# A minibinder against a PemK/MazF family toxin

The target was a type II toxin-antitoxin system PemK/MazF family toxin from Thomasclavelia ramosa: MNIKRGEVYYINIENKTNHIQNGHRPYLIVSNNKCNEYSPTLLAVALTTKLKRLEMPTHVEINDLKVKSMALCEQIFTVSRDDICDENYMGTISNKTLHKINIALIESLGIID

The starting design was an 85-residue helical minibinder: DEIDRQFESLIKGLRELLKKVKEEGFEGSKKSQKSVRNLINVVKNVHKGIQEDEDGDIDAEAMLEWPAEKSEKMAAEVLEAIENN

Structure prediction before any mutation:
């Protein structure tokens, strides 16, 4: 299976910590495509269908999927390749939206000169 | 409650599809069985995610639509494979 940056999958990440949006939900793949091709682990950000606090620089509205959602780029998770299959694929975001995701990740990780 | 009934109906329909795939013995039947089982698990997980939404912000009707669409597409592809085998 060839997993690409910008793809969205419905995954369960074990949780129950307050304020963290893990568990059964959509996740957007943000690891680079070399990692996605070879690594047993990938990086993803959680999506929510609640479009609140859109003013936060780490939140990105996603209109490219059947379900209107928002990426929470401050909530970055490691996911196993084994949790991804064709059946939990939800769609792929546009390059325009992925550019906004890149900016939000830079903000989230403090990668600013 | 109505959302719960719709998810249960999707799962029931997929279980019936799995039974039909097992009975037909066509080329690729085992791959189709795996795909249908995976989709049953995905539908169950989406339903569980809606039920466990602690933030109360999941749009349950919208989150039903994509697994319903996937289920319909899966059924069409499997039934076509049965007819063409």
């Amino acid at each position: 299976m060839n997993i690409k940056r910008g793809e969205v999958y419905y995954i369960n990440i074990e949780n129950k910590t307050n304020h963290i949006q893990n568990g059964h939900r959509p996740y957007l793949i943000v690891s680079n495509n070399k990692c996605n091709e070879y690594s047993p682990t990938l990086l993803a950000v959680a999506l929510t269908t609640k479009l609140k606090r859109l003013e936060m620089p780490t939140h990105v509205e996603i209109n490219d999927l059947k379900v209107k959602s928002m990426a929470l780029c401050e909530q970055i998770f490691t996911v196993s390749r084994d949790d991804i299959c064709d059946e939990n694929y939800m769609g792929t975001i546009s390059n325009k939206t992925l550019h906004k995701i890149n900016i939000a990740l830079i903000e989230s990780l403090g990668i600013i000169d | 409650d109505e959302i719960d009934r719709q998810f249960e109906s999707l799962i029931k329909g997929l279980r019936e599809l799995l039974k039909k795939v097992k009975e037909e013995g066509f080329e690729g039947s085992k791959k189709s069985q795996k795909s249908v089982r995976n989709l049953i698990n995905v539908v169950k997980n989406v339903h569980k995610g809606i039920q466990e939404d602690e933030d109360g912000d999941i749009d349950a009707e919208a989150m039903l639509e994509w697994p319903a669409e996937k289920s319909e597409k899966m059924a069409a592809e499997v039934l076509e494979a049965i007819e063409n085998n």

At the site, the binder's second and third helices lay against target Tyr10, His24, Lys66, Val67 and the stretch from Asp86 to Met90. The loop between those helices met target Thr49 and Lys50. Every structure and binding effect described here was computed, not measured. Each mutant was compared with its parent, the best design up to that point.

## I58L + M74K

Binder Ile58, in the loop, grazed target Thr49, while Met74, in helix 3, grazed target Glu87. The mutant was predicted to associate far less readily than the parent and was dropped. It had no reliable bound pose, and the loss could not be assigned to either change.

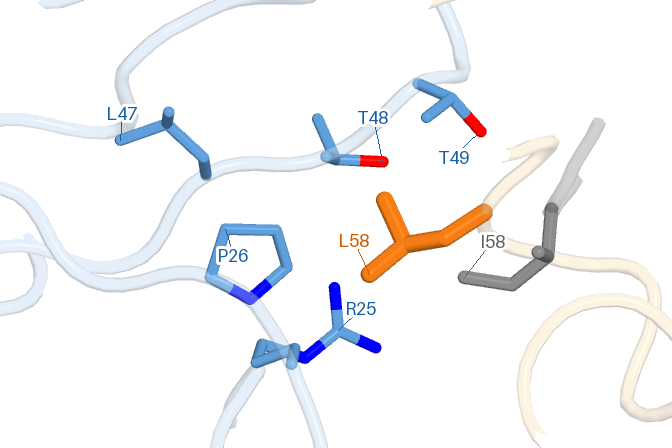
I58L on the parent's pose near target Arg25, Pro26 and Thr49, with the old side chain gray, the new one orange and target residues blue. The close-ups each come from a single predicted structure, whose polar contacts are dashed; the description keeps to bonds found in a majority of the models.

## L10I + V36I + M74K

Binder Leu10 in helix 1 and Val36 in helix 2 had no lasting target contact, and Met74 skimmed target Glu87. Under these changes, predicted affinity fell sharply, and the parent stayed. No convincing complex emerged. Lysine might have been expected to pair with Glu87, but there was no sign of a benefit.

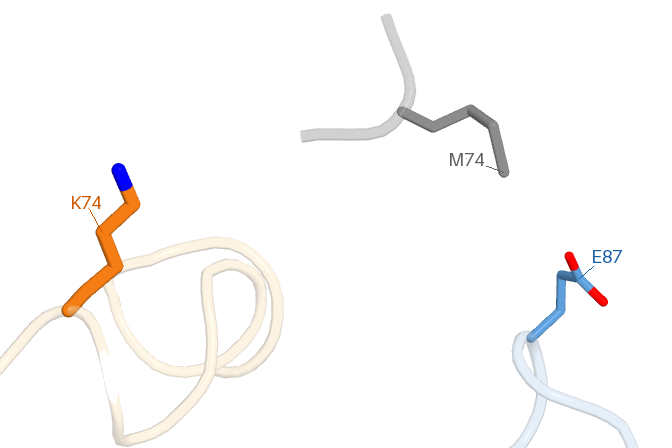
M74K beside target Glu87, overlaid on the parent's pose.

## D55L + E69Y + M74E

Binder Asp55, in the loop, brushed target Lys50. In helix 3, Glu69 formed a salt bridge with target Lys66, and Met74 lay by target Glu87. Applied to the parent, the changes were predicted to disfavor binding strongly and were discarded. The pose was uncertain. Losing the salt bridge and placing an acid near Glu87 were both plausible costs.

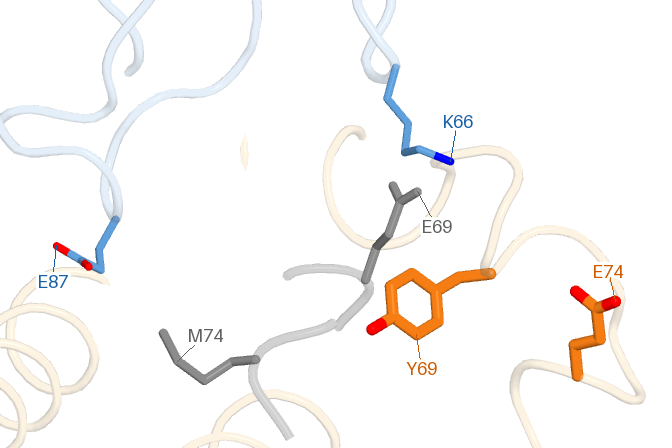
E69Y and M74E with target Lys66 and Glu87, overlaid on the parent's pose.

## S32T + M74K

Binder Ser32, in helix 2, made no steady target contact, while Met74 just reached target Glu87. This mutant was predicted to associate much less readily, with no dependable pose, and was set aside. M74K had now accompanied several different changes with the same result, which cast suspicion on it, although it was never tested alone.

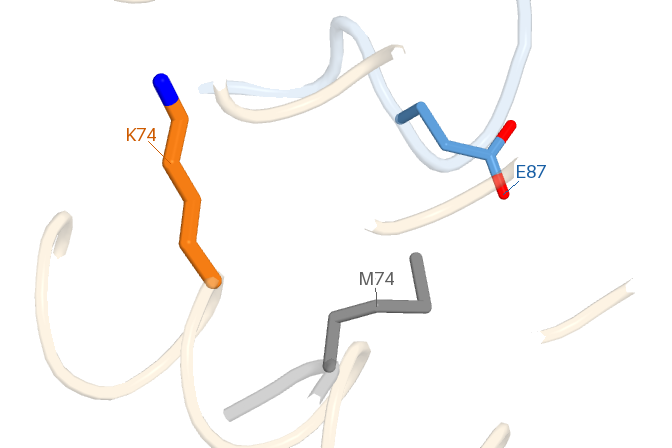
M74K and target Glu87, shown on the parent's pose.

## K20L + A60P + E77K

Binder Lys20 in helix 1, and Ala60 and Glu77 in helix 3, all lacked persistent target contacts. Predicted affinity held about steady, and the parent was retained. The new residues also stayed clear of the target. Proline was probably tolerated because position 60 lay at the start of its helix, where a backbone NH is not needed.

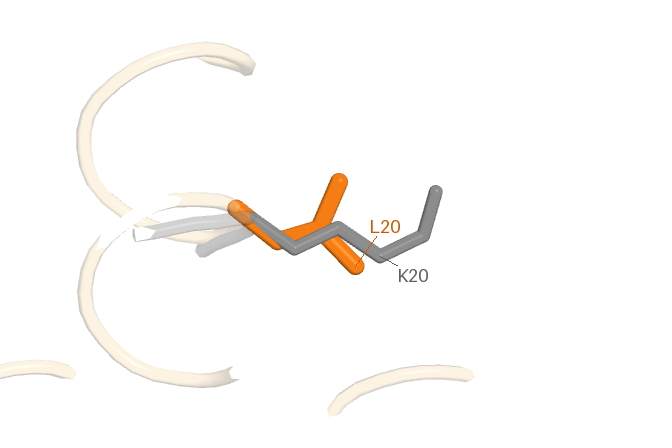
K20L, with no target residue close enough to be drawn.

## N45S + M63A

Binder Asn45, in helix 2, rested on target His24, while Met63, in helix 3, packed against target Tyr10, Thr49 and Val67. The pair was predicted to disfavor binding heavily and was rejected. No bound arrangement was well defined. Both side chains had shrunk, and alanine probably left a largely nonpolar patch unfilled.

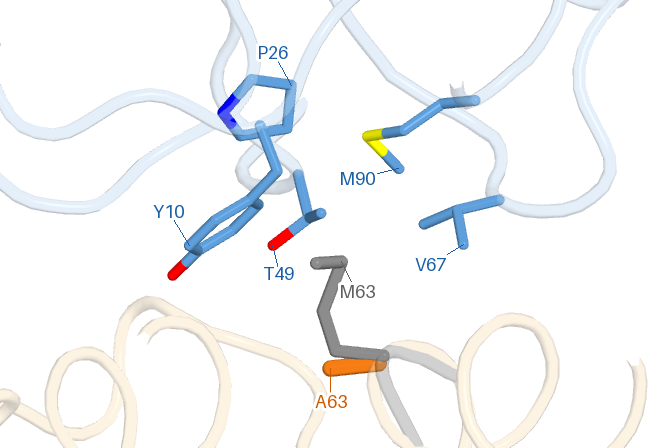
M63A on the parent's pose, among target Tyr10, Pro26, Thr49, Val67 and Met90.

## D57F + K70R

Binder Asp57, in the loop, made a backbone hydrogen bond to target Thr49 and leaned on Lys50. Binder Lys70, in helix 3, hydrogen-bonded to the backbone of target Asp86 and Tyr89 and lay along Glu87. The mutant was predicted to associate less readily and was not kept.

Phe57 retained backbone bonding to target Thr49 and packed against Gln21 and Thr48, while binder Met63 gained target Met90. Arg70, however, only grazed target Asp86 and Glu87. Its broad guanidinium group may have fitted poorly where lysine's compact amine had bonded.

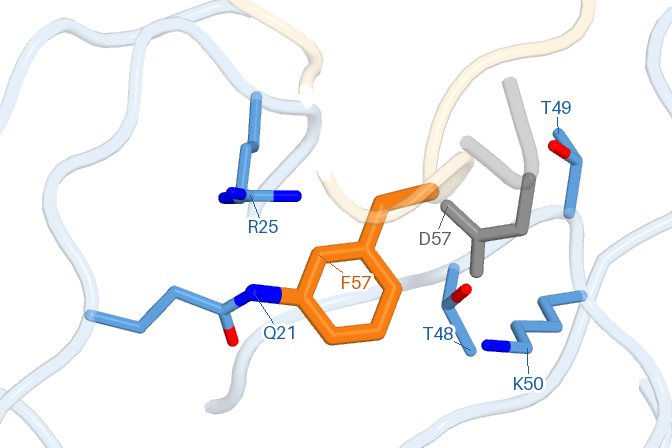
D57F with target Gln21, Arg25, Thr48, Thr49 and Lys50.

## S35Q + D57Q

Binder Ser35, in helix 2, hydrogen-bonded to target Glu87, and Asp57 met target Thr49 and Lys50. Under these changes, predicted affinity went down, so the parent remained. Gln57 hydrogen-bonded to target Thr48 and Thr49, but Gln35 merely rested against Glu87. The longer side chain may have overshot a bond that serine was the right length to make.

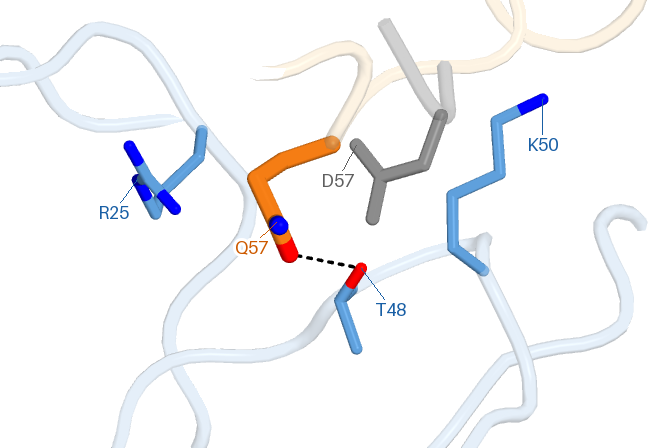
D57Q with target Arg25, Thr48 and Lys50.

## L39N + D55E + M63R

Binder Leu39, in helix 2, packed against target Glu87, Asp55 brushed target Lys50, and Met63 covered target Tyr10, Thr49 and Val67. Together, the changes were predicted to disfavor binding severely and were abandoned. The pose was unreliable. Replacing nonpolar packing residues with an amide and a charge probably made these surfaces costly to bury.

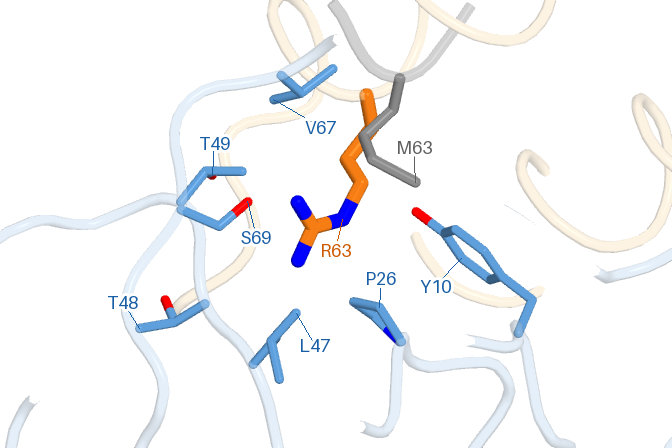
M63R among target Tyr10, Pro26, Thr49 and Val67.

## V42N + K70Y

Binder Val42, in helix 2, sat against target Glu87 and Asn88, while Lys70 bonded to the backbone of target Asp86 and Tyr89. The mutant was predicted to associate far less readily and was dropped. No pose could be trusted, but tyrosine seemed unlikely to reproduce lysine's bonds, and asparagine offered less nonpolar surface than valine.

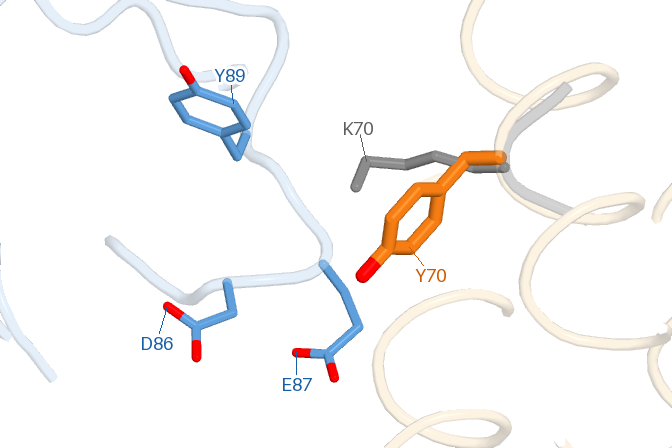
K70Y with target Asp86, Glu87 and Tyr89.

## E52L + M63E

Binder Glu52, in helix 2, lightly touched target His24, and Met63 lay against target Tyr10, Thr49 and Val67. Predicted affinity dropped steeply, and the parent stood. The complex was poorly defined. Small, basic and acidic replacements at position 63 had now all fared badly, always alongside other changes, suggesting a need for nonpolar bulk.

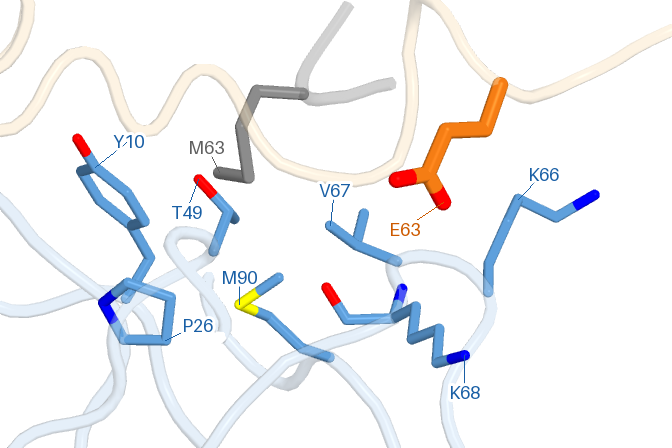
M63E on the parent's pose, near target Tyr10, Thr49, Val67 and Met90.

## V42E + A62G

Binder Val42 contacted target Glu87 and Asn88, while Ala62, in helix 3, skimmed target Val67. Applied to the parent, the pair was predicted to disfavor binding greatly and was discarded. No credible pose was found. Glu42 could have repelled target Glu87, and glycine could have loosened the helix.

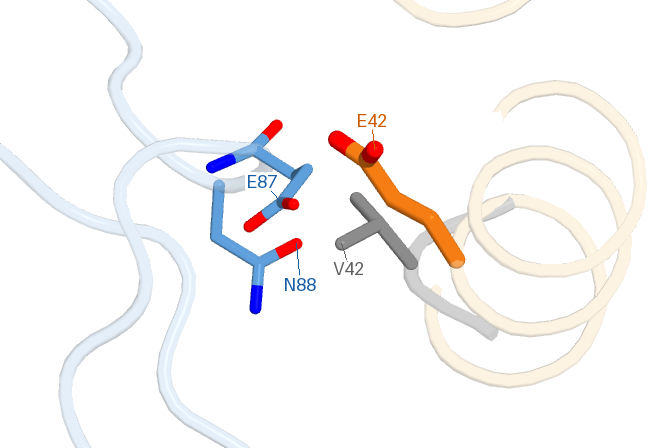
V42E with target Glu87 and Asn88.

## V42R + D55L + I58T

Binder Val42 packed against target Glu87 and Asn88, while Asp55 and Ile58 grazed target Lys50 and Thr49, respectively. The mutant was predicted to associate much less readily, lacked a settled pose and was not kept. With amide, acid and base all faring poorly at position 42, compact nonpolar packing seemed more important than charge, though the accompanying changes clouded that inference.

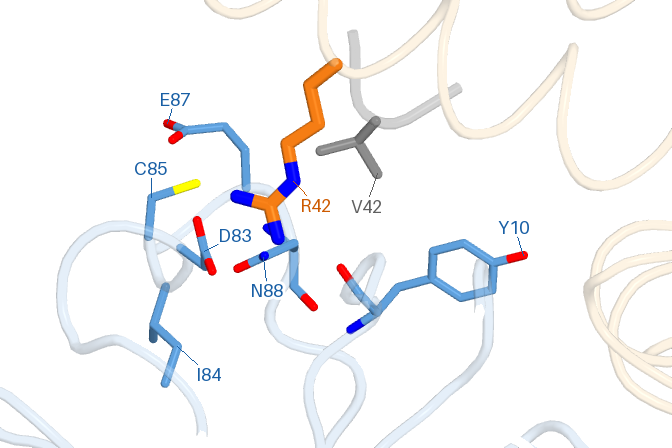
V42R on the parent's pose, near target Tyr10, Cys85, Glu87 and Asn88.

## D1S + I58L + A60P

Binder Asp1, at the N-terminus, and Ala60 had no steady target contact, and Ile58 just reached target Thr49. Under these changes, predicted affinity went up, and the mutant became the parent.

Leu58 packed against target Arg25, as did binder Asp57. Binder Glu65 gained a salt bridge to target Lys66, while Met63 lost target Val67. Ser1 and Pro60 made no lasting contacts. Leucine's different branching may have suited the aliphatic stem of Arg25, perhaps with proline steadying the adjacent loop. The result also pointed further toward M74K as the liability in the first mutant.

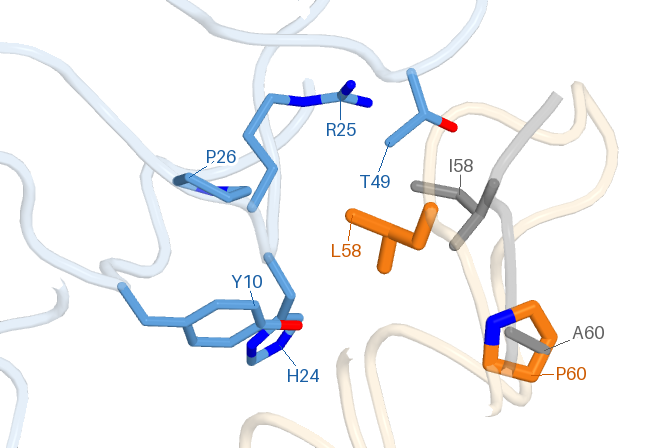
I58L and A60P with target Tyr10, His24, Arg25, Pro26 and Thr49.

## L39F + V46D + M74N

Binder Leu39 and Met74 touched target Glu87, the latter only lightly, while Val46, in helix 2, packed against target Tyr10. The changes were predicted to disfavor binding strongly and were rejected. The pose was uncertain. Aspartate was probably a poor partner for the aromatic ring, and position 74 had again lost its nonpolar side chain.

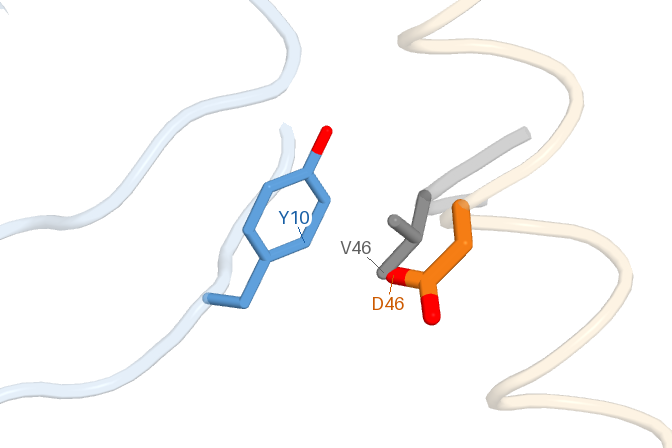
V46D beside target Tyr10, overlaid on the parent's pose.

## K30E + P67I

Neither binder Lys30, in helix 2, nor Pro67, in helix 3, had a steady target contact. The mutant was predicted to associate more readily and became the parent. Neither new residue engaged the target, although binder Asn45 gained a backbone hydrogen bond to target Tyr10. The contacts did little to explain the gain. Removing a mid-helix proline may have regularized the segment carrying binder Trp66 and Lys70.

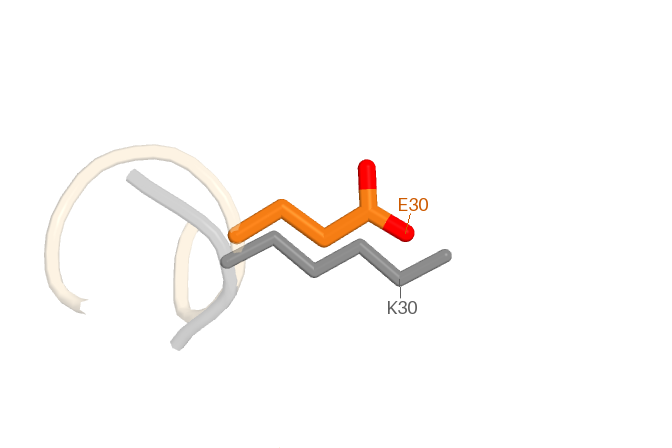
K30E, with no target residue near enough to be drawn.

## N45V + D55E + D57L

In this parent, binder Asn45 made backbone hydrogen bonds with target Tyr10 and His24, and Asp55 made one with target Lys50. Binder Asp57 formed a salt bridge with target Arg25 and hydrogen bonds with Thr48 and Thr49. Predicted affinity fell sharply, and the parent stayed.

Glu55 kept its bond. Val45 packed against target Tyr10 and His24 without hydrogen bonding. Leu57 touched target Gln21, Arg25 and Lys50 and held Thr49, but lost the salt bridge and the Thr48 bond. The added packing apparently did not repay the polar losses.

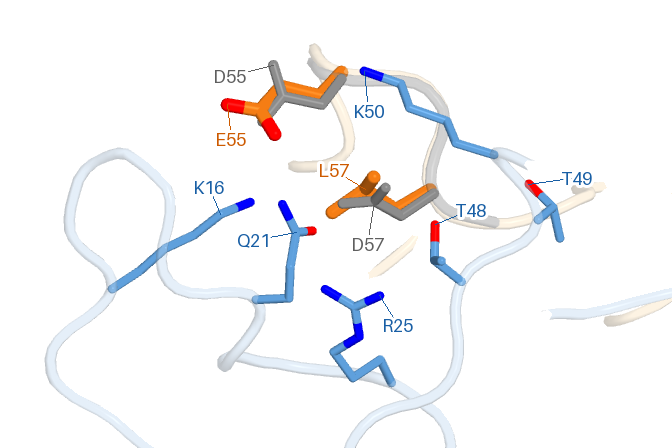
D57L and D55E with target Gln21, Arg25, Thr48, Thr49 and Lys50.

## S35Y + L39Y + D57N

Binder Ser35 hydrogen-bonded to target Glu87, Leu39 packed against it, and Asp57 engaged target Arg25, Thr48 and Thr49. Applied to the parent, the changes were predicted to disfavor binding and were set aside.

Both tyrosines lay against Glu87 without bonding to it. Asn57 kept the hydrogen bonds but not the salt bridge. Binder Lys48 lost target His24, and Lys70 lost its bond to target Tyr89, perhaps because the rings crowded the region around Glu87.

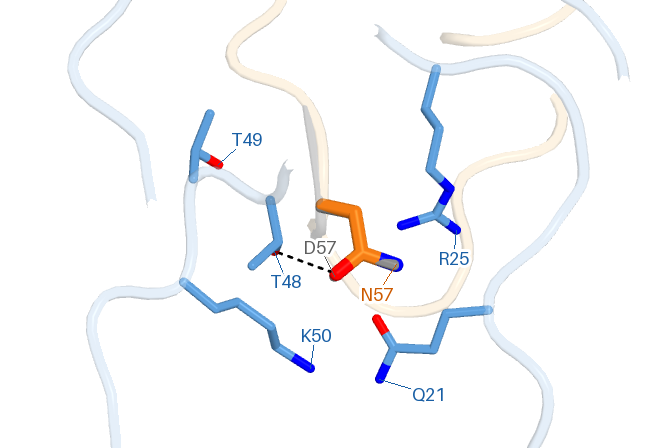
D57N with target Gln21, Arg25, Thr48, Thr49 and Lys50.

## D57F + A62L

Binder Asp57 paired with target Arg25 and bonded to Thr48 and Thr49, while Ala62 packed against target Val67. The mutant was predicted to associate more readily than the parent and was carried forward.

Phe57 gave up the salt bridge but packed against target Gln21, Arg25, Thr48 and Leu72, with backbone bonds to Thr48 and Thr49. Leu62 only brushed target Thr49, Val67 and Lys68. Binder Asn45 shifted from target His24 to Asn12, and Lys48 left His24 for a salt bridge with target Glu14. The broad ring may have repaid the lost charge pair. D57F had fared worse earlier, but in a different parent and alongside K70R, so its own contribution remained unresolved.

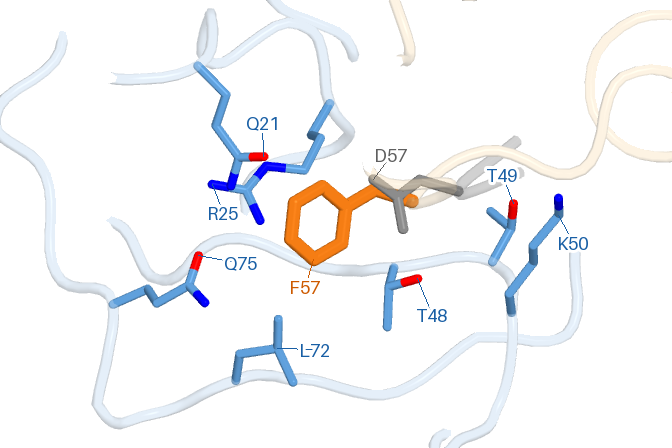
D57F with target Gln21, Arg25, Thr48, Thr49, Leu72 and Gln75.

## What the target asked of a binder

The best design carried D1S + K30E + D57F + I58L + A60P + A62L + P67I. It had a confidently modelled interface and was predicted to bind far better than the starting design.

Its sequence was: SEIDRQFESLIKGLRELLKKVKEEGFEGSEKSQKSVRNLINVVKNVHKGIQEDEDGFLDPELMLEWIAEKSEKMAAEVLEAIENN

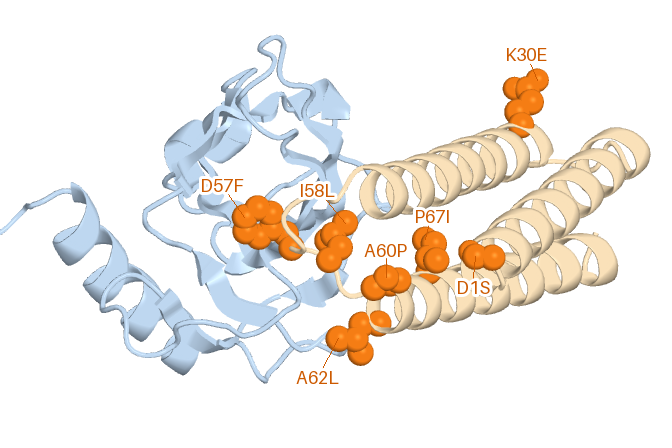
The final complex, with the target pale blue, the binder pale orange and side chains that differ from the start as orange spheres.

Around target Glu87, the predictions favored short hydrogen-bond donors, binder Ser35 and Asn38, beside aliphatic Leu39 and Val42, with Lys70 reaching the target backbone at Asp86 and Tyr89. Target Tyr10 was covered by nonpolar binder Val46, Met63 and Trp66, the last two also meeting target Met90. Polar contacts flanked this patch: binder Asn45 with target Tyr10 and Asn12, Lys48 with target Glu14, Glu52 with target Asn22 and His24, and Glu69 with target Lys66.

In the binder's loop, the predictions favored backbone bonding to target Thr48 and Thr49, with Phe57 and Leu58 against target Arg25. Proline was accepted at the start of helix 3, and isoleucine in place of its central proline accompanied a predicted gain.

Because changes always came in groups, the warnings were inferences. The predictions argued against polar or charged residues at binder positions 42, 46, 63 and 74, against shrinking Met63 or enlarging Ser35, and against replacing Lys70, even with arginine.